The target is a HigA-family addiction module antidote protein: MDTPITPGEILLEEYLKPMGISQNAMARAIGVAPRAINEIVHAKRSITPQMSMRFGVFFGQSEDFWHGIQVECDFRTLRKEAKKITEHVLPAESLMVSEDK

The starting nanobody, numbered sequentially along its chain, is: EVQLVESGGGLVQAGDSLRLSCTASGRTSSISYMAWFRQAPGKEREFVSVILLIVGVGDYADSVRGRFSISADSAKNTVYLQMNSLKPEDTAVYYCAVFPSGVPTRRLKSGSGGHWGQGTQVTVSS

Folding the sequences together gives this model.
Amino acid sequence: MDTPITPGEILLEEYLKPMGISQNAMARAIGVAPRAINEIVHAKRSITPQMSMRFGVFFGQSEDFWHGIQVECDFRTLRKEAKKITEHVLPAESLMVSEDK
Amino acid sequence: EVQLVESGGGLVQAGDSLRLSCTASGRTSSISYMAWFRQAPGKEREFVSVILLIVGVGDYADSVRGRFSISADSAKNTVYLQMNSLKPEDTAVYYCAVFPSGVPTRRLKSGSGGHWGQGTQVTVSS
């Protein structure tokens, strides 16, 4: 029940479907292989800064809007594992040399 | 039906800040985006900012990027527009709008689709 939304779900459900745009048509319009769009939709590929620039021109949005969505979704996913990810991480101070700086 | 209540407008001097708010009520379950538009006297309504509510990520018109900040309180169905470093050219009626999906882009100028508030006046004197 607690599955985080993905950028691919947003792309498909909030943009492509309501606008009547196929994945293949979008791929042609932004100059990428259809597989690239399909893999983003199915959460098999992240939206890189370069892809975010292409989406920004295509949808009339800032170049970093989609990368921002990707970053936010990634953190929402990883927060469920935050304790496990960081439990053995030491603060940088623990490695600093006493007395000098 | 969705109702939008805007507040926070007023008269300020150049360089001042204002915070606008917009609360949505009624049938809010289909709202995907909340946005701000503005219309200066004699000009077309123009895009200011939008926030995608599900993730809290915003976008801005180039003329306000770096000065304005959009945020949301999803528990209250409320969005805020923090306007810093205001300029006389920011003088306009500011409208809140809500949309069900991927419609509000930086290229939208008028109230096609969505639900719109009545607007709040922001006046910036030099």

Every structure and outcome here is computed, a plausible guess rather than a measurement.

Q: How does the nanobody fare with D59T, in CDR2?

A: The change is predicted to be strongly deleterious. D59 hydrogen-bonds to the backbone and side chain of target S62 and rests against target F65. Threonine may be a poor substitute for that carboxylate, but the variant has no reliable pose to inspect. The starting design remains the running best.

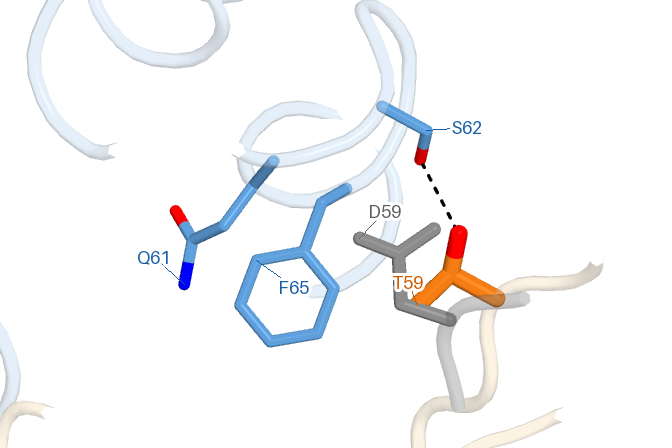
D59T beside target Q61, S62 and F65, with the old side chain gray, the new one orange and target residues blue. Throughout, dashed lines are the polar contacts of just the one model drawn; the discussion ignores those that don't recur across predictions.

Q: What does Y33Q do in CDR1?

A: It is predicted to be beneficial and joins the running best. Y33 packs against and hydrogen-bonds to target Y15, which glutamine only grazes. Binder L52 and V55 also lose some packing, so the contacts do not explain the gain.

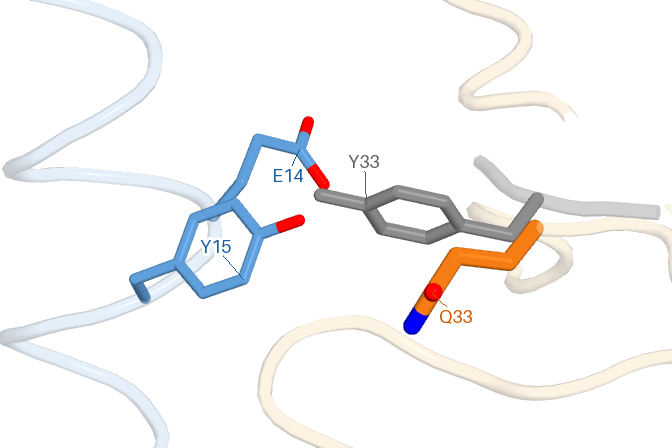
Y33Q beside target E14 and Y15.

Q: What follows from I54Y+V55N in CDR2?

A: This round is predicted to be strongly deleterious. The original side chains cover target I5, I10 and E72, while their backbones hydrogen-bond to target R76. No dependable pose emerges; a bulky ring or a polar amide may suit this largely hydrophobic patch poorly.

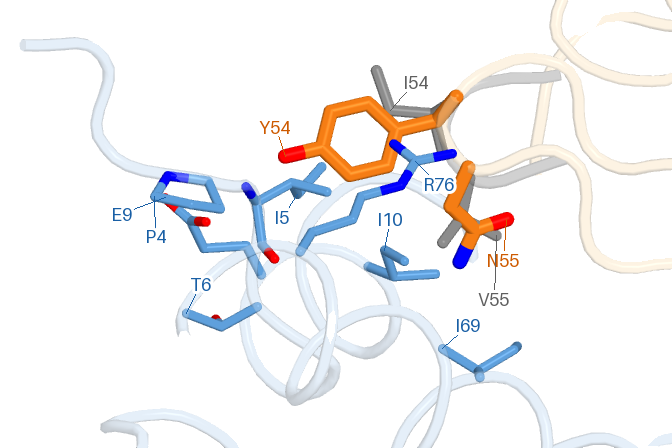
I54Y+V55N laid onto the earlier pose, near target I5, I10 and R76.

Q: And G58F+D59Y, further along that loop?

A: The pair is predicted to be strongly deleterious. G58 only brushes target F65, while D59 bonds to target S62. Two added rings could crowd this spot, though the variant cannot be placed with confidence.

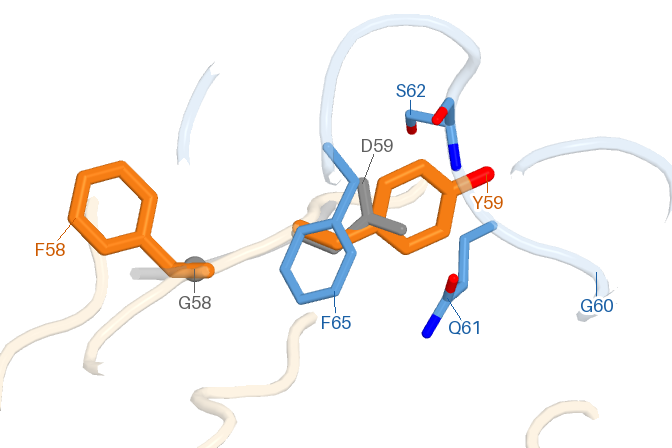
G58F+D59Y laid onto the earlier pose, near target S62 and F65.

Q: How does G56D+D59H, in CDR2, compare with the running best?

A: A strongly deleterious effect is predicted. D56 gains a salt bridge to target R76, and H59 keeps the bonds to target S62. However, the binder's framework R65 loses its bond to S62, and binder R107 lets go of the target backbone. Those losses may outweigh the gains.

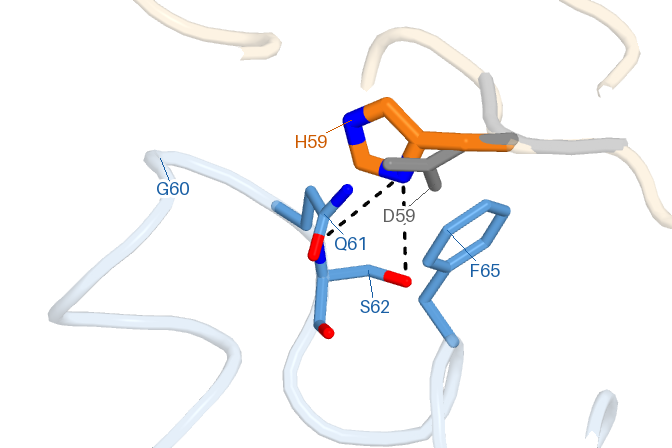
D59H beside target Q61, S62 and F65.

Q: What happens with S32M+G102N, in CDR1 and CDR3?

A: Together they are predicted to be strongly deleterious. Both original residues hydrogen-bond to target E14, G102 backbone to backbone. Methionine merely packs there, and asparagine just brushes target P18. The lost bonds to E14 are a likely cause.

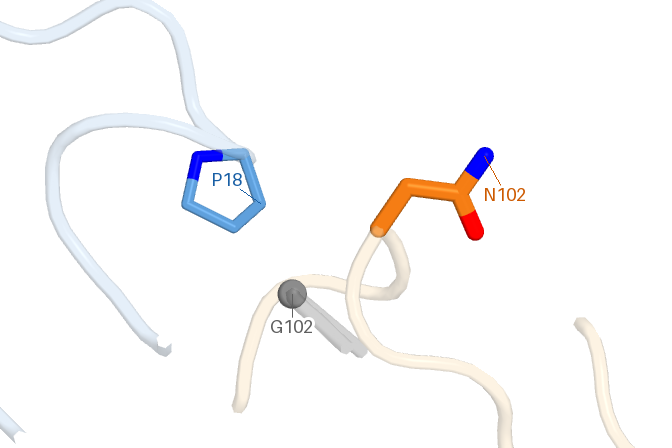
G102N near target P18, with the old binder laid onto the new pose.

Q: What is the effect of D59R in CDR2?

A: It is predicted to be strongly deleterious. A long cation replaces the short anion that bonds to target S62, and no trustworthy pose results. Both reach and charge could matter, since binder R65 meets the same serine.

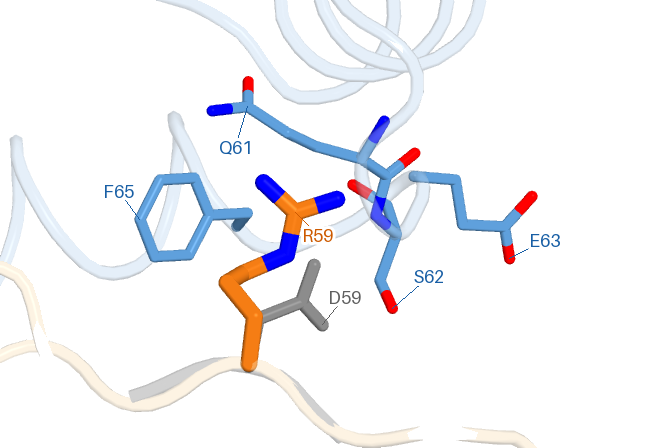
D59R laid onto the earlier pose, near target S62, E63 and F65.

Q: How does V55L, in CDR2, turn out?

A: Leucine is predicted to be deleterious. It keeps valine's contacts and adds packing against target I69, C73 and R76, but binder I54 loses target I10, and binder V57 loses target G68. The larger side chain may gain its contacts at its neighbours' expense.

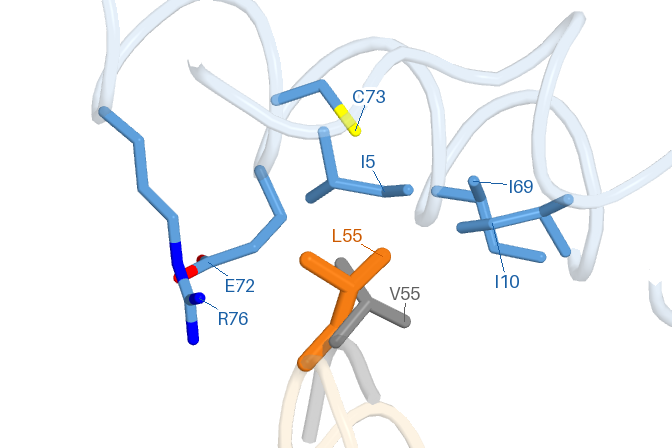
V55L among target I10, I69, E72, C73 and R76.

Q: What about S101A+P104K in CDR3?

A: This round is predicted to be neutral, and neither change is kept. A101 still lies against target E14 and adds P18, while K104 reaches target M19. Binder R107 loses its bonds to the target backbone, so gains and losses may cancel.

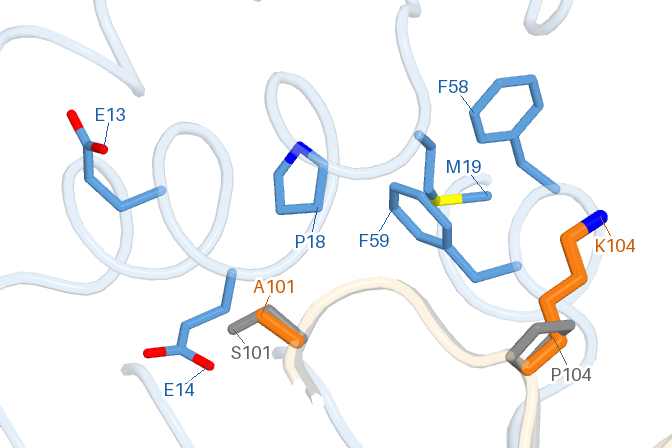
S101A+P104K near target E14, P18, M19 and F59.

Q: What comes of D59Q+R106N, in CDR2 and CDR3?

A: The combination is predicted to be strongly deleterious. Q59 bonds to the backbone of target S62 but not its side chain, and N106 gives up arginine's contacts with target G60 and S62. Binder R65 also releases S62, suggesting that the network around this serine matters.

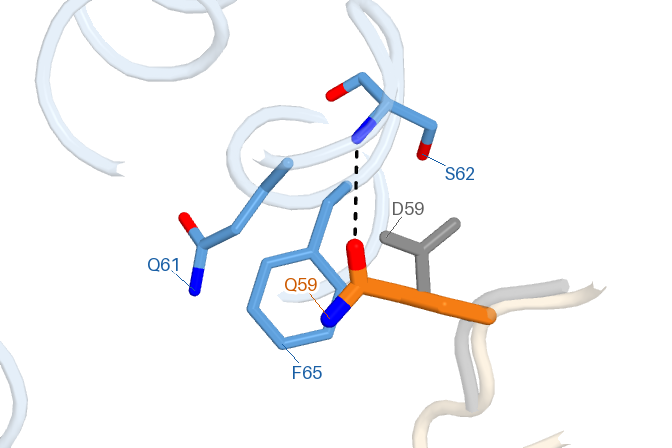
D59Q beside target Q61, S62 and F65.

Q: How does the design respond to G102L+R107N in CDR3?

A: The predicted effect is strongly deleterious. L102 trades the backbone bond with target E14 for packing against P18. The shorter N107 loses arginine's bonds to the backbone of target V57 and F58. Either loss could be responsible.

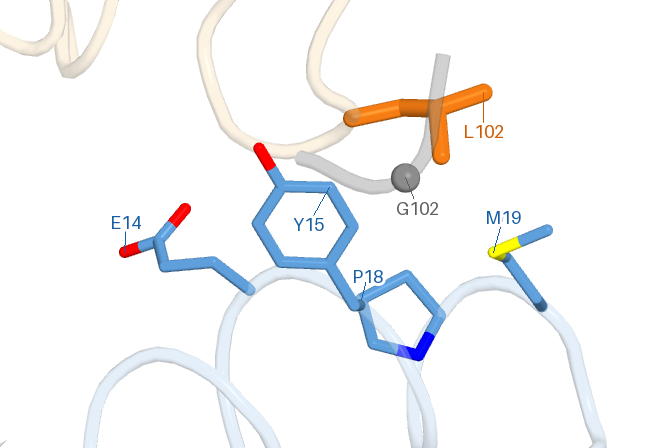
G102L near target E14, Y15, P18 and M19.

Q: What does L52F+G102Y do, in CDR2 and CDR3?

A: It is predicted to be strongly deleterious. L52 rests on target F65, and G102 lies close enough to bond to the backbone of target E14. There may be no room for rings, but the pose is too uncertain to tell.

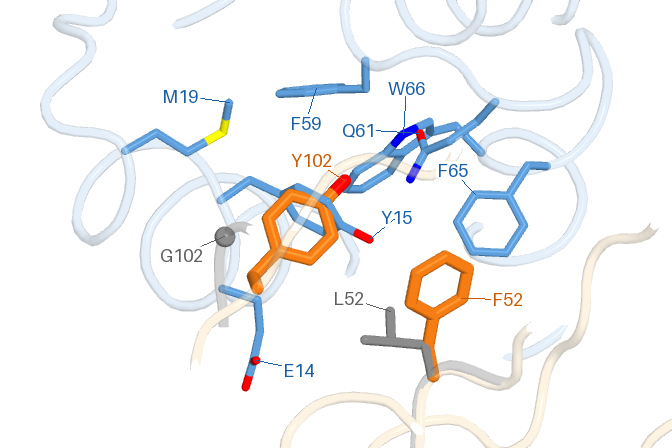
L52F+G102Y laid onto the earlier pose, near target E14, Y15 and F65.

Q: And S32P, in CDR1?

A: Proline is predicted to be deleterious. It has neither a hydroxyl nor a backbone NH to donate, and serine's hydrogen bond to target E14 disappears. This single change suggests that the bond is useful.

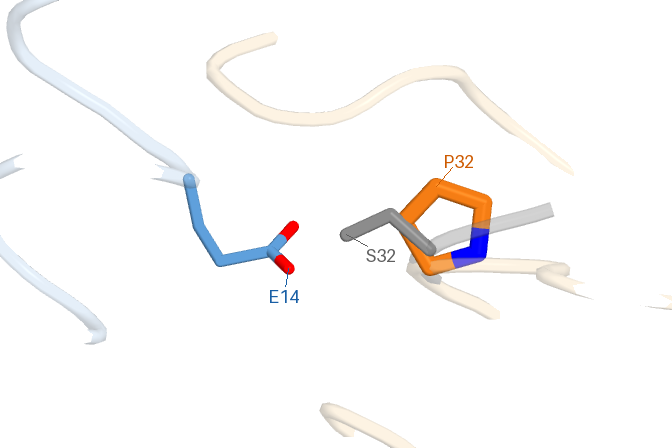
S32P beside target E14.

Q: How does I54Q+V55Y fare in CDR2?

A: These changes are predicted to be strongly deleterious. Y55 spreads over more of the target and bonds to the backbone of its I5, but Q54 loses target I10. Farther off, binder R65 and S101 lose contacts, perhaps because the nanobody shifts.

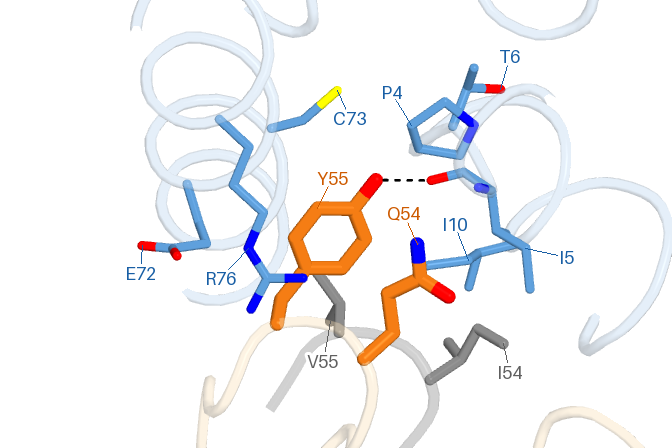
I54Q+V55Y among target I5, I10, E72 and R76.

Q: What results from T105P+G114A in CDR3?

A: The pair is predicted to be beneficial, and both join Y33Q in the running best. T105 has no stable contact, whereas proline nestles against target Y15, F59 and Q61. Binder R106 takes over R107's bonds to the target backbone. Position 114 makes no lasting contact either way, so proline's packing and rigidity are the likelier cause, though neither change is tested alone.

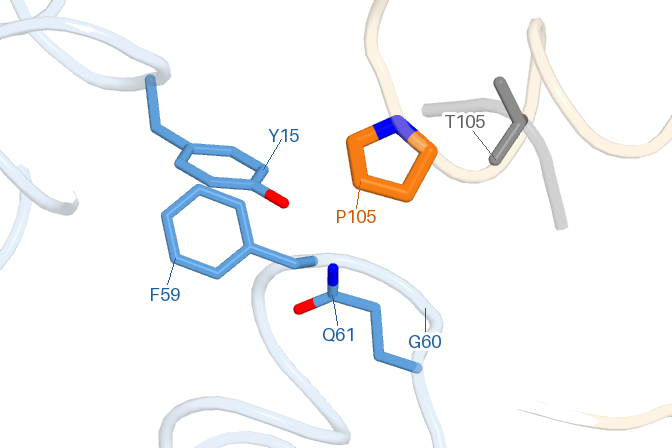
T105P beside target Y15, F59 and Q61.

Q: What does P104F do in the same loop?

A: It is predicted to be deleterious. Phenylalanine keeps the contact with target M19 and adds Y15 and F59, but binder P105 loses its packing on the target. The ring may not repay what it displaces.

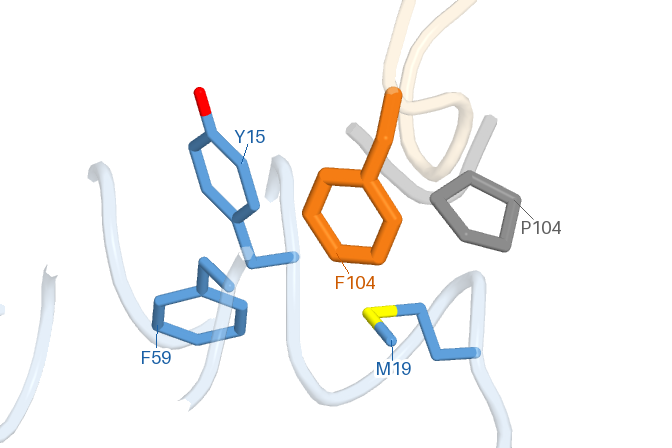
P104F beside target Y15, M19 and F59.

Q: How does I54V+P104I, in CDR2 and CDR3, turn out?

A: A beneficial effect is predicted, and both changes enter the running best. V54 preserves the contacts with target I5, I10 and R76. I104 takes over target Y15, F59 and Q61 from binder P105, while binder R65 gains a salt bridge to target D64 and binder R106 bonds to target S62. Phenylalanine also displaces P105, so isoleucine may simply fit better, although V54 could share the credit.

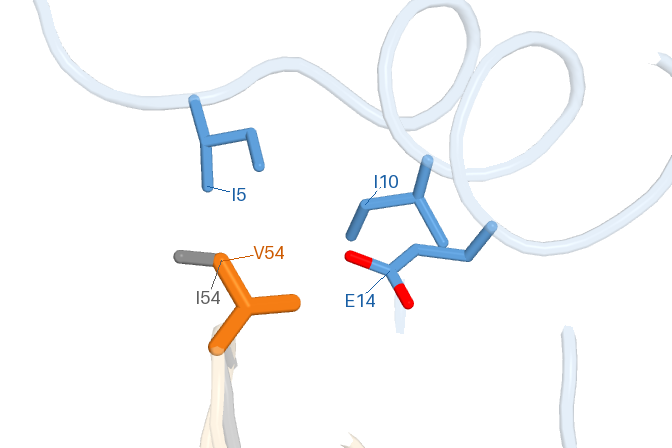
I54V near target I5, I10 and E14.

Q: What happens with G56S+D59T in CDR2?

A: This round is predicted to be strongly deleterious. S56, like glycine, hardly meets target R76. T59 bonds to the side chain of target S62 but no longer to its backbone, and binder R65 loses S62 as well. Given the first round, D59T is the likelier cause.

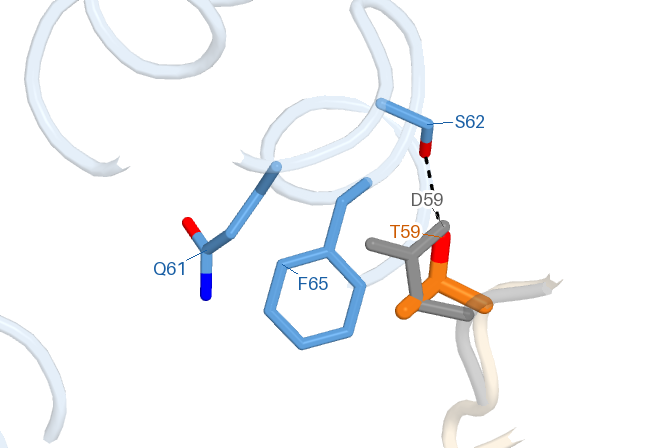
D59T beside target Q61, S62 and F65.

The overall best carries Y33Q+I54V+P104I+T105P+G114A, together predicted to be strongly beneficial relative to the start: EVQLVESGGGLVQAGDSLRLSCTASGRTSSISQMAWFRQAPGKEREFVSVILLVVGVGDYADSVRGRFSISADSAKNTVYLQMNSLKPEDTAVYYCAVFPSGVIPRRLKSGSGAHWGQGTQVTVSS

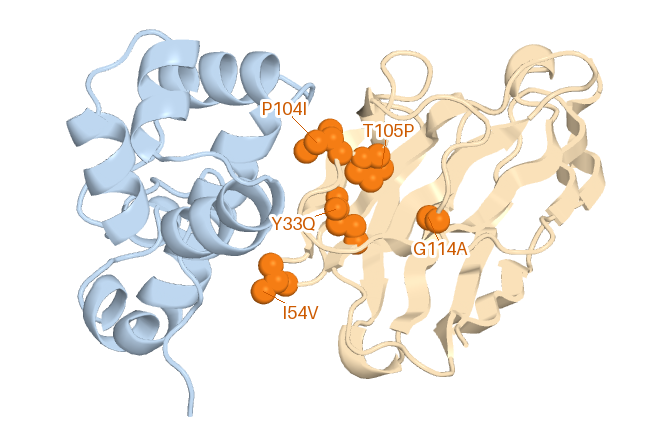
The final complex, with the target pale blue, the binder pale orange and side chains that differ from the start as orange spheres.

Against this target, the predictions favor compact hydrophobic side chains in CDR2: V54 and V55 over target I5, I10 and E72, with their backbones bonded to target R76, and L52 and V57 against target F65. In CDR3 they favor I104 on target Y15, F59 and Q61, with proline beside it.

The preferred polar anchors are binder D59, R65 and R106 around target S62, and binder S32 and G102 on target E14. Every variant replacing D59 or G102 is predicted to fare far worse, though G102 is never changed alone. The predictions also discourage larger or polar residues at binder positions 54 and 55, proline at 32 and phenylalanine at 104, even where the new side chain touches more of the target.